An isoleucine lies exposed on a β-strand of a DUF2591 domain-containing protein from Burkholderiaceae, just past a glycine–proline loop and near an acidic turn. This surface is the target site for an 86-residue, three-helix minibinder.

Target sequence: MKVRELICDPLDVWVCRAELEEFNGRRMGHDVIASIKAKLGVDLPYWPSRDWAIGGRIIDRERIAVYWDVDEWVALWRAESSASGTLHARGPIMAGPTALIAAMRCYVASKFGDEVPA

Starting binder: NEEERRINRINAILAEEVQKHPELKTSSMQVYAHREVAESAVKKGITDPEEIKRRFREFLKEFVPKFEKYIAERRRRRGGGGAASQ

Here is the predicted structure of the unmutated complex.
Amino acid sequence: MKVRELICDPLDVWVCRAELEEFNGRRMGHDVIASIKAKLGVDLPYWPSRDWAIGGRIIDRERIAVYWDVDEWVALWRAESSASGTLHARGPIMAGPTALIAAMRCYVASKFGDEVPA
Amino acid sequence: NEEERRINRINAILAEEVQKHPELKTSSMQVYAHREVAESAVKKGITDPEEIKRRFREFLKEFVPKFEKYIAERRRRRGGGGAASQ
């Protein structure tokens, strides 16, 4: 399954997996994320690609730039400006119909590359 | 660290080179072309600025027409031209 095509629940599931990979064994904050996922199976939704409170933290932490280019949102993982004023990414570039979708695809690709298991 | 400095030098070279190519008409064209060539140069251990620039120019010969076709099709799907065609 191509990451550039992930949307809705499949995208949010892979964002959760990316978050677990990012924080697995690195901080006690990973236990908080795992606890939230357990509650999502019961009573608390986790929709980073549709909820700015969740997805916005990932954008901030990962320094993902998002911008509107003609007719879609483009997201750059770890975006940087050069001295000449051009923008480039230090990793994946993704697009999407919303800024959150583009950014979350970009984050998933930063952890798992361009394709993930179905 | 040395690897990070090398990546920064490659990105600086390509950021300057991108500006010399008016055929890269949109930000998307610029960032995609930059990333593809930078990633290739890093993986292949290329450090010569003139070789990086040569590879970029060669890459654009195929990239630009393919990306313009993609943009045209994207605009047609989203109604950007005002006339739909199959």

All structures and binding effects here are computed estimates that would need testing by experiment. Each variant is compared with its parent, the best design up to that point.

## Variant 1: R35L

Binder Arg35, on helix 2, hydrogen-bonds to the backbone of target Gly91 and rests against Gly91 and Ile93. With R35L, computed binding goes down sharply. No reliable complex emerges, but leucine cannot make that hydrogen bond, which is a likely cost.

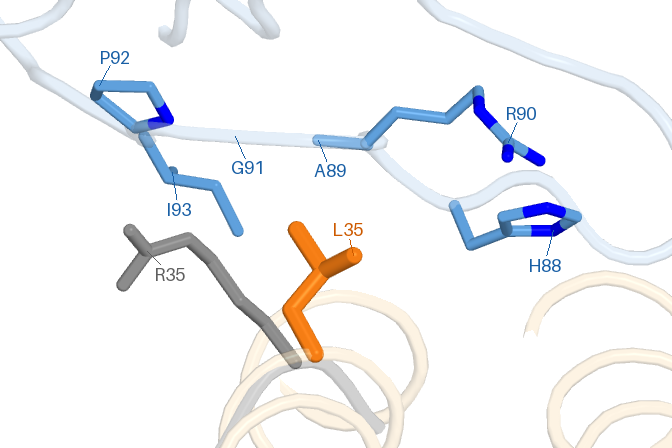
R35L laid onto the parent's pose near target Gly91 and Ile93, with the old side chain gray, the new one orange and target residues blue. The close-ups each come from a single predicted structure, whose polar contacts are dashed; some don't hold up in repeat predictions, and the text doesn't count them.

## Variant 2: N11L

On binder helix 1, Asn11 leans against target His88. N11L ranks far worse and leaves the binding mode uncertain. A small polar amide may suit the histidine's surroundings better than a branched hydrocarbon.

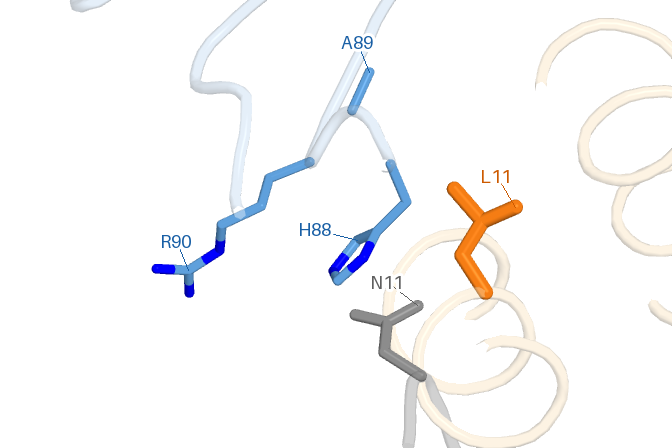
N11L beside target His88, Ala89 and Arg90.

## Variant 3: Y70F

Y70F removes the hydroxyl from binder Tyr70, a helix 3 residue hydrogen-bonded to target Glu72. The swap is predicted to impair binding. There is no dependable pose to inspect, though a wholly nonpolar ring is plausibly a poorer neighbour for the carboxylate.

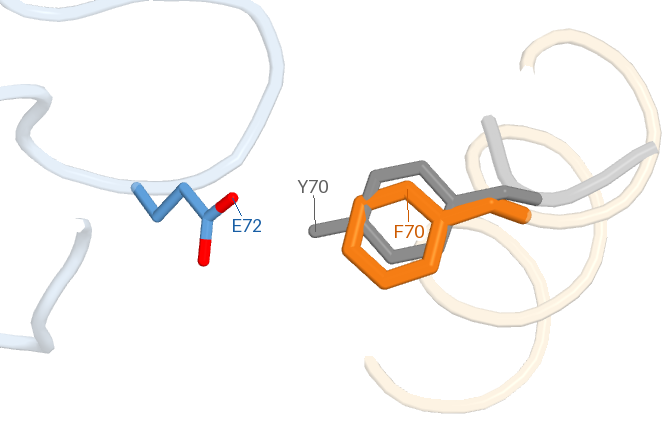
Y70F beside target Glu72.

## Variant 4: R75K

Binder Arg75, also on helix 3, only grazes target Val70 and Asp71. R75K ranks better and becomes the parent. Lysine keeps the charge and the same glancing contacts, while the hydrogen bond to target Tyr67 passes from binder Ser27 to Ser28. The binder may settle a little differently, but the local contacts do not explain the gain.

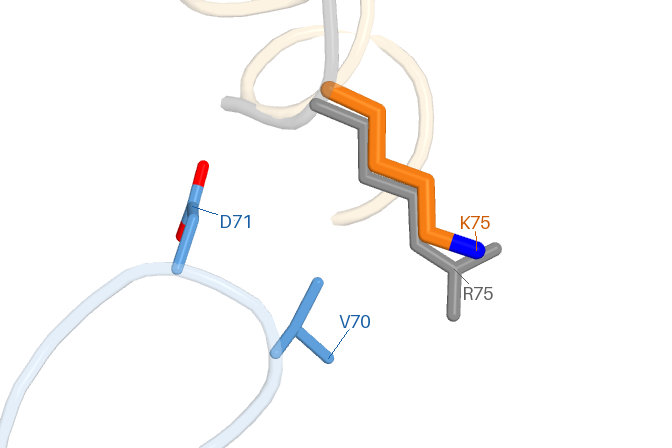
R75K with target Val70 and Asp71.

## Variant 5: Y32K

The ring of binder Tyr32, on helix 2, lies against target Ile93. Computed binding drops steeply with Y32K, and the binder cannot be placed reliably. A flexible, charged lysine probably covers the isoleucine less well than a broad ring does.

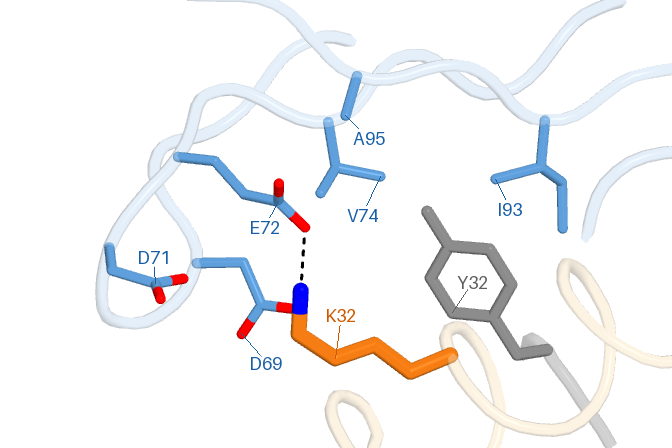
Y32K among target Asp69, Glu72, Val74 and Ile93.

## Variant 6: M29F

Binder Met29 sits on helix 2 without a persistent target contact. M29F ranks far worse, giving no trustworthy complex. Lost contacts cannot account for this; perhaps the rigid ring disturbs how the binder's own helices fit together.

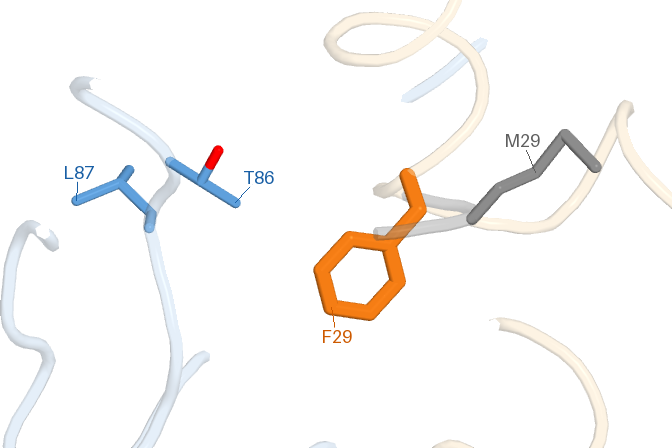
M29F with target Thr86 and Leu87.

## Variant 7: Y32D

Y32D puts a short acid in place of the binder ring covering target Ile93. It is predicted to impair binding severely, and the pose is unresolved. Since both charges fare badly here, the loss of hydrophobic surface is the likely common cause. Aspartate is also a poor helix former.

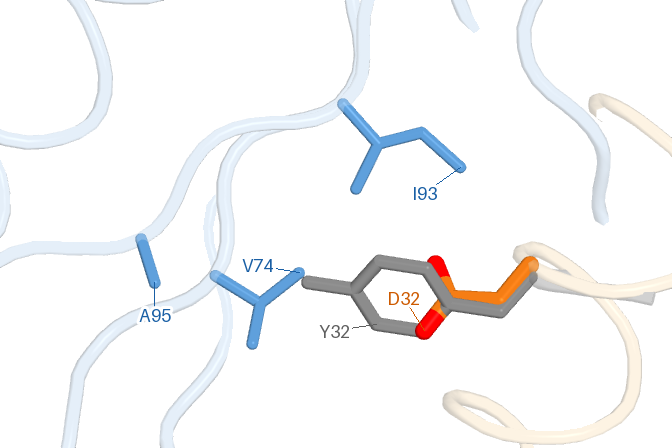
Y32D laid onto the parent's pose near target Val74, Ile93 and Ala95.

## Variant 8: A15M

Binder Ala15, on helix 1, brushes target Ser82, Ser84 and Thr86. A15M sends computed binding far down. No arrangement is modelled with confidence, but the helix may pass too close to the target to accommodate methionine.

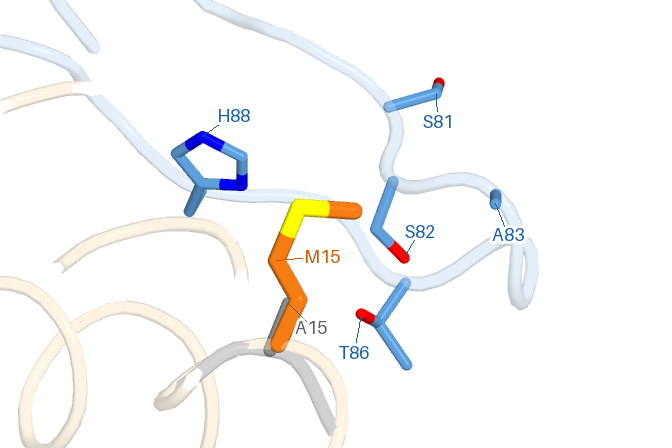
A15M laid onto the parent's pose near target Ser82, Thr86 and His88.

## Variant 9: R35D

R35D reverses the charge of binder Arg35, the partner of target Gly91 and Ile93. The variant ranks far worse and has no well-defined pose. Aspartate is short and cannot normally donate a hydrogen bond to a backbone carbonyl, so it probably shares leucine's difficulty.

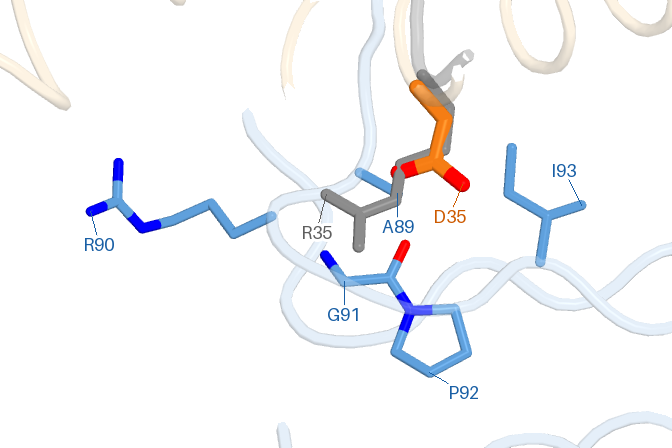
R35D laid onto the parent's pose near target Arg90, Gly91 and Ile93.

## Variant 10: R35H

R35H places an imidazole where the binder's arginine bonds to the target Gly91 backbone and touches Ile93. Computed binding goes up, and the swap is carried forward with R75K. His35 keeps the hydrogen bond and sits against target Pro92 and Ile93. Binder Tyr32 gains contact with target Val74, as does binder Ser28 with target Tyr67, while binder Gln19 trades a hydrogen bond to target Ser84 for packing. Taken together, the swaps at position 35 suggest that it needs a donor that can also pack, more than a full positive charge.

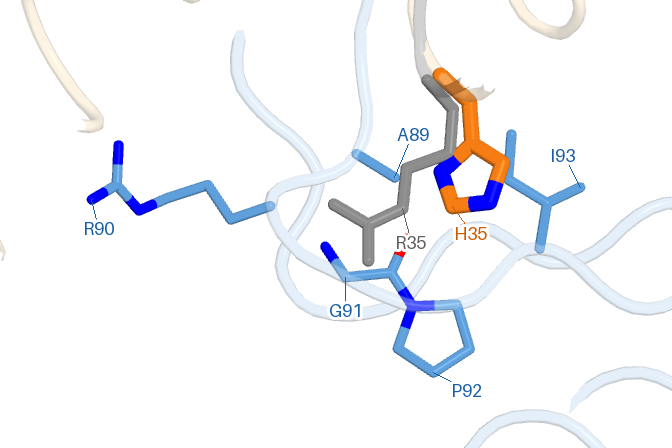
R35H with target Gly91, Pro92 and Ile93.

## Variant 11: S27L

In this parent, binder Ser27 on helix 2 has no lasting contact with the target. S27L is predicted to improve binding greatly and joins the parent. Leu27 nestles against target Tyr67 and Leu87, while binder Ser28 gives up its packing against Tyr67 but keeps the hydrogen bond. The gain likely comes from burying a hydrophobic patch that serine left open.

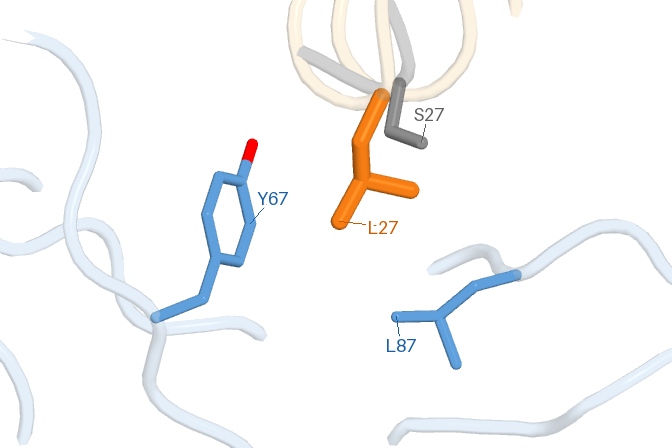
S27L with target Tyr67 and Leu87.

## Variant 12: Y70E

Binder Tyr70 now only skims target Glu72. Y70E leaves computed binding about level, so the parent stays. The new glutamate finds no regular partner, suggesting that the position is peripheral here. Y70F was made in an earlier parent where the tyrosine held a hydrogen bond, which may explain the different response.

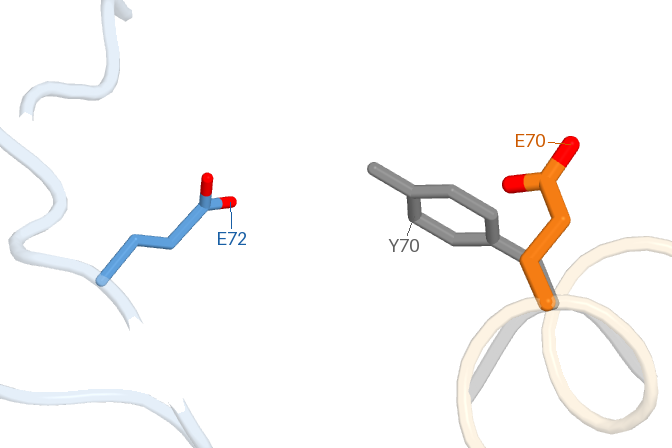
Y70E beside target Glu72.

## Variant 13: N1S

Asn1, at the binder's N-terminus, makes no consistent target contact. N1S ranks about the same and is not kept. Serine is equally unengaged, as expected so far from the interface.

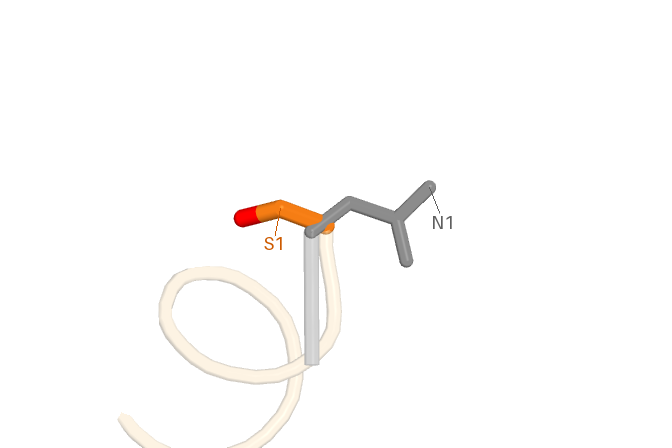
N1S, with no target residue close enough to draw.

## Variant 14: K53R

Binder Lys53 lies on helix 3, away from the target. Predicted binding hardly moves with K53R, and the parent is retained. Arginine makes no stable target contact either, and presumably just preserves the local charge.

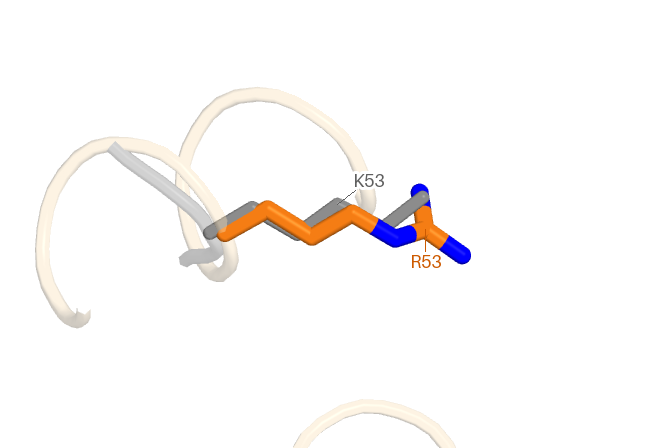
K53R, with no target residue near enough to appear.

## Variant 15: S28A

Binder Ser28, on helix 2, hydrogen-bonds to target Tyr67 and Asp69. Removing its hydroxyl through S28A brings computed binding down heavily. Alanine stays in faint contact with those residues but bonds to neither. Because alanine suits helices well, the missing hydrogen bonds are the likeliest cause.

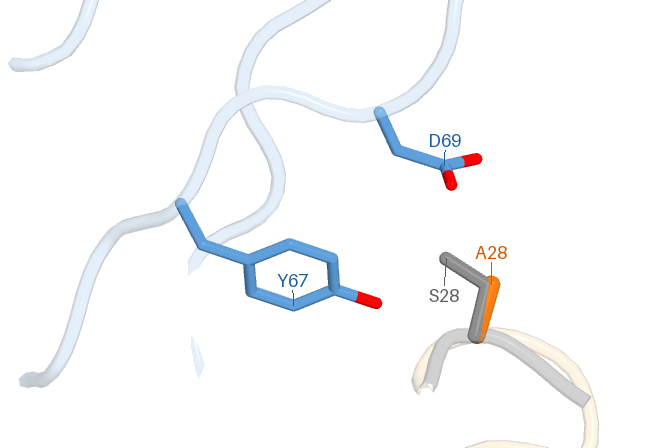
S28A with target Tyr67 and Asp69.

## Variant 16: R74M

Binder Arg74 reaches from helix 3 into the target's acidic turn. It forms salt bridges with Asp69, Asp71 and Glu72, hydrogen-bonds to the Asp69 backbone, and lies along Val70, Asp71 and Glu72. R74M ranks far worse, with no convincing placement of the binder. Methionine is long but neutral, so the loss of charge pairing and hydrogen bonding is probably responsible.

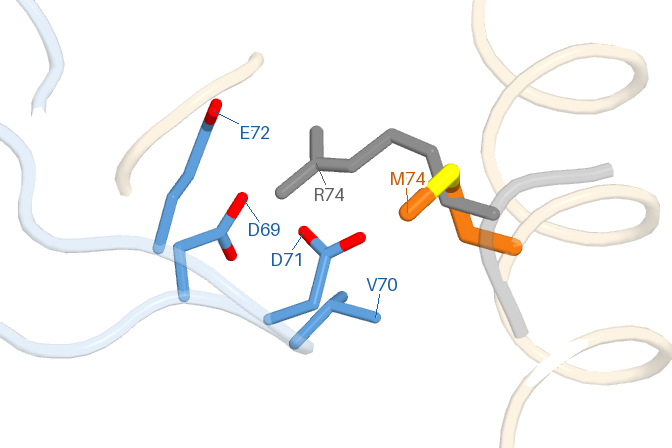
R74M laid onto the parent's pose near target Asp69, Val70, Asp71 and Glu72.

## The resulting design

The best design carries R75K, R35H and S27L. It ranks far better than the start, and its interface is predicted with confidence.

Final binder: NEEERRINRINAILAEEVQKHPELKTLSMQVYAHHEVAESAVKKGITDPEEIKRRFREFLKEFVPKFEKYIAERKRRRGGGGAASQ

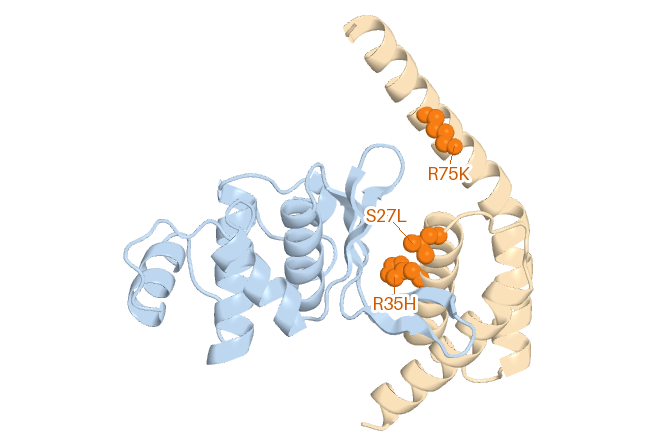
The final complex, with the target pale blue, the binder pale orange and the side chains changed by S27L, R35H and R75K as orange spheres.

## What the target wants

The predictions favor a hydrophobic centre on binder helix 2: Leu27 against target Tyr67 and Leu87, Val31 against Leu76 and Ile93, and the Tyr32 ring against Val74 and Ile93. Hydrogen bonds flank it, calling for a small hydroxyl at binder position 28 to meet target Tyr67 and Asp69, and a donor at position 35 for the target Gly91 backbone. Histidine is the best of the residues tried there.

On helix 3, the models favor arginine at position 74 facing the acidic turn, with binder Ile71, Lys75 and Arg78 around target Val70. On helix 1, they favor polar Asn11 by target His88 and small Ala15 by target Ser84. Binder Asn8, Val18 and Gln19 extend that edge, although, like Val31, Ile71 and Arg78, they are untested by swaps.

The changes to avoid, on these predictions, are a charge at binder position 32, leucine or aspartate at 35, leucine at 11, extra bulk at 15 or 29, and loss of the Ser28 hydroxyl or the Arg74 charge. Phenylalanine at 70 is also disfavored, at least where tyrosine bonds to target Glu72.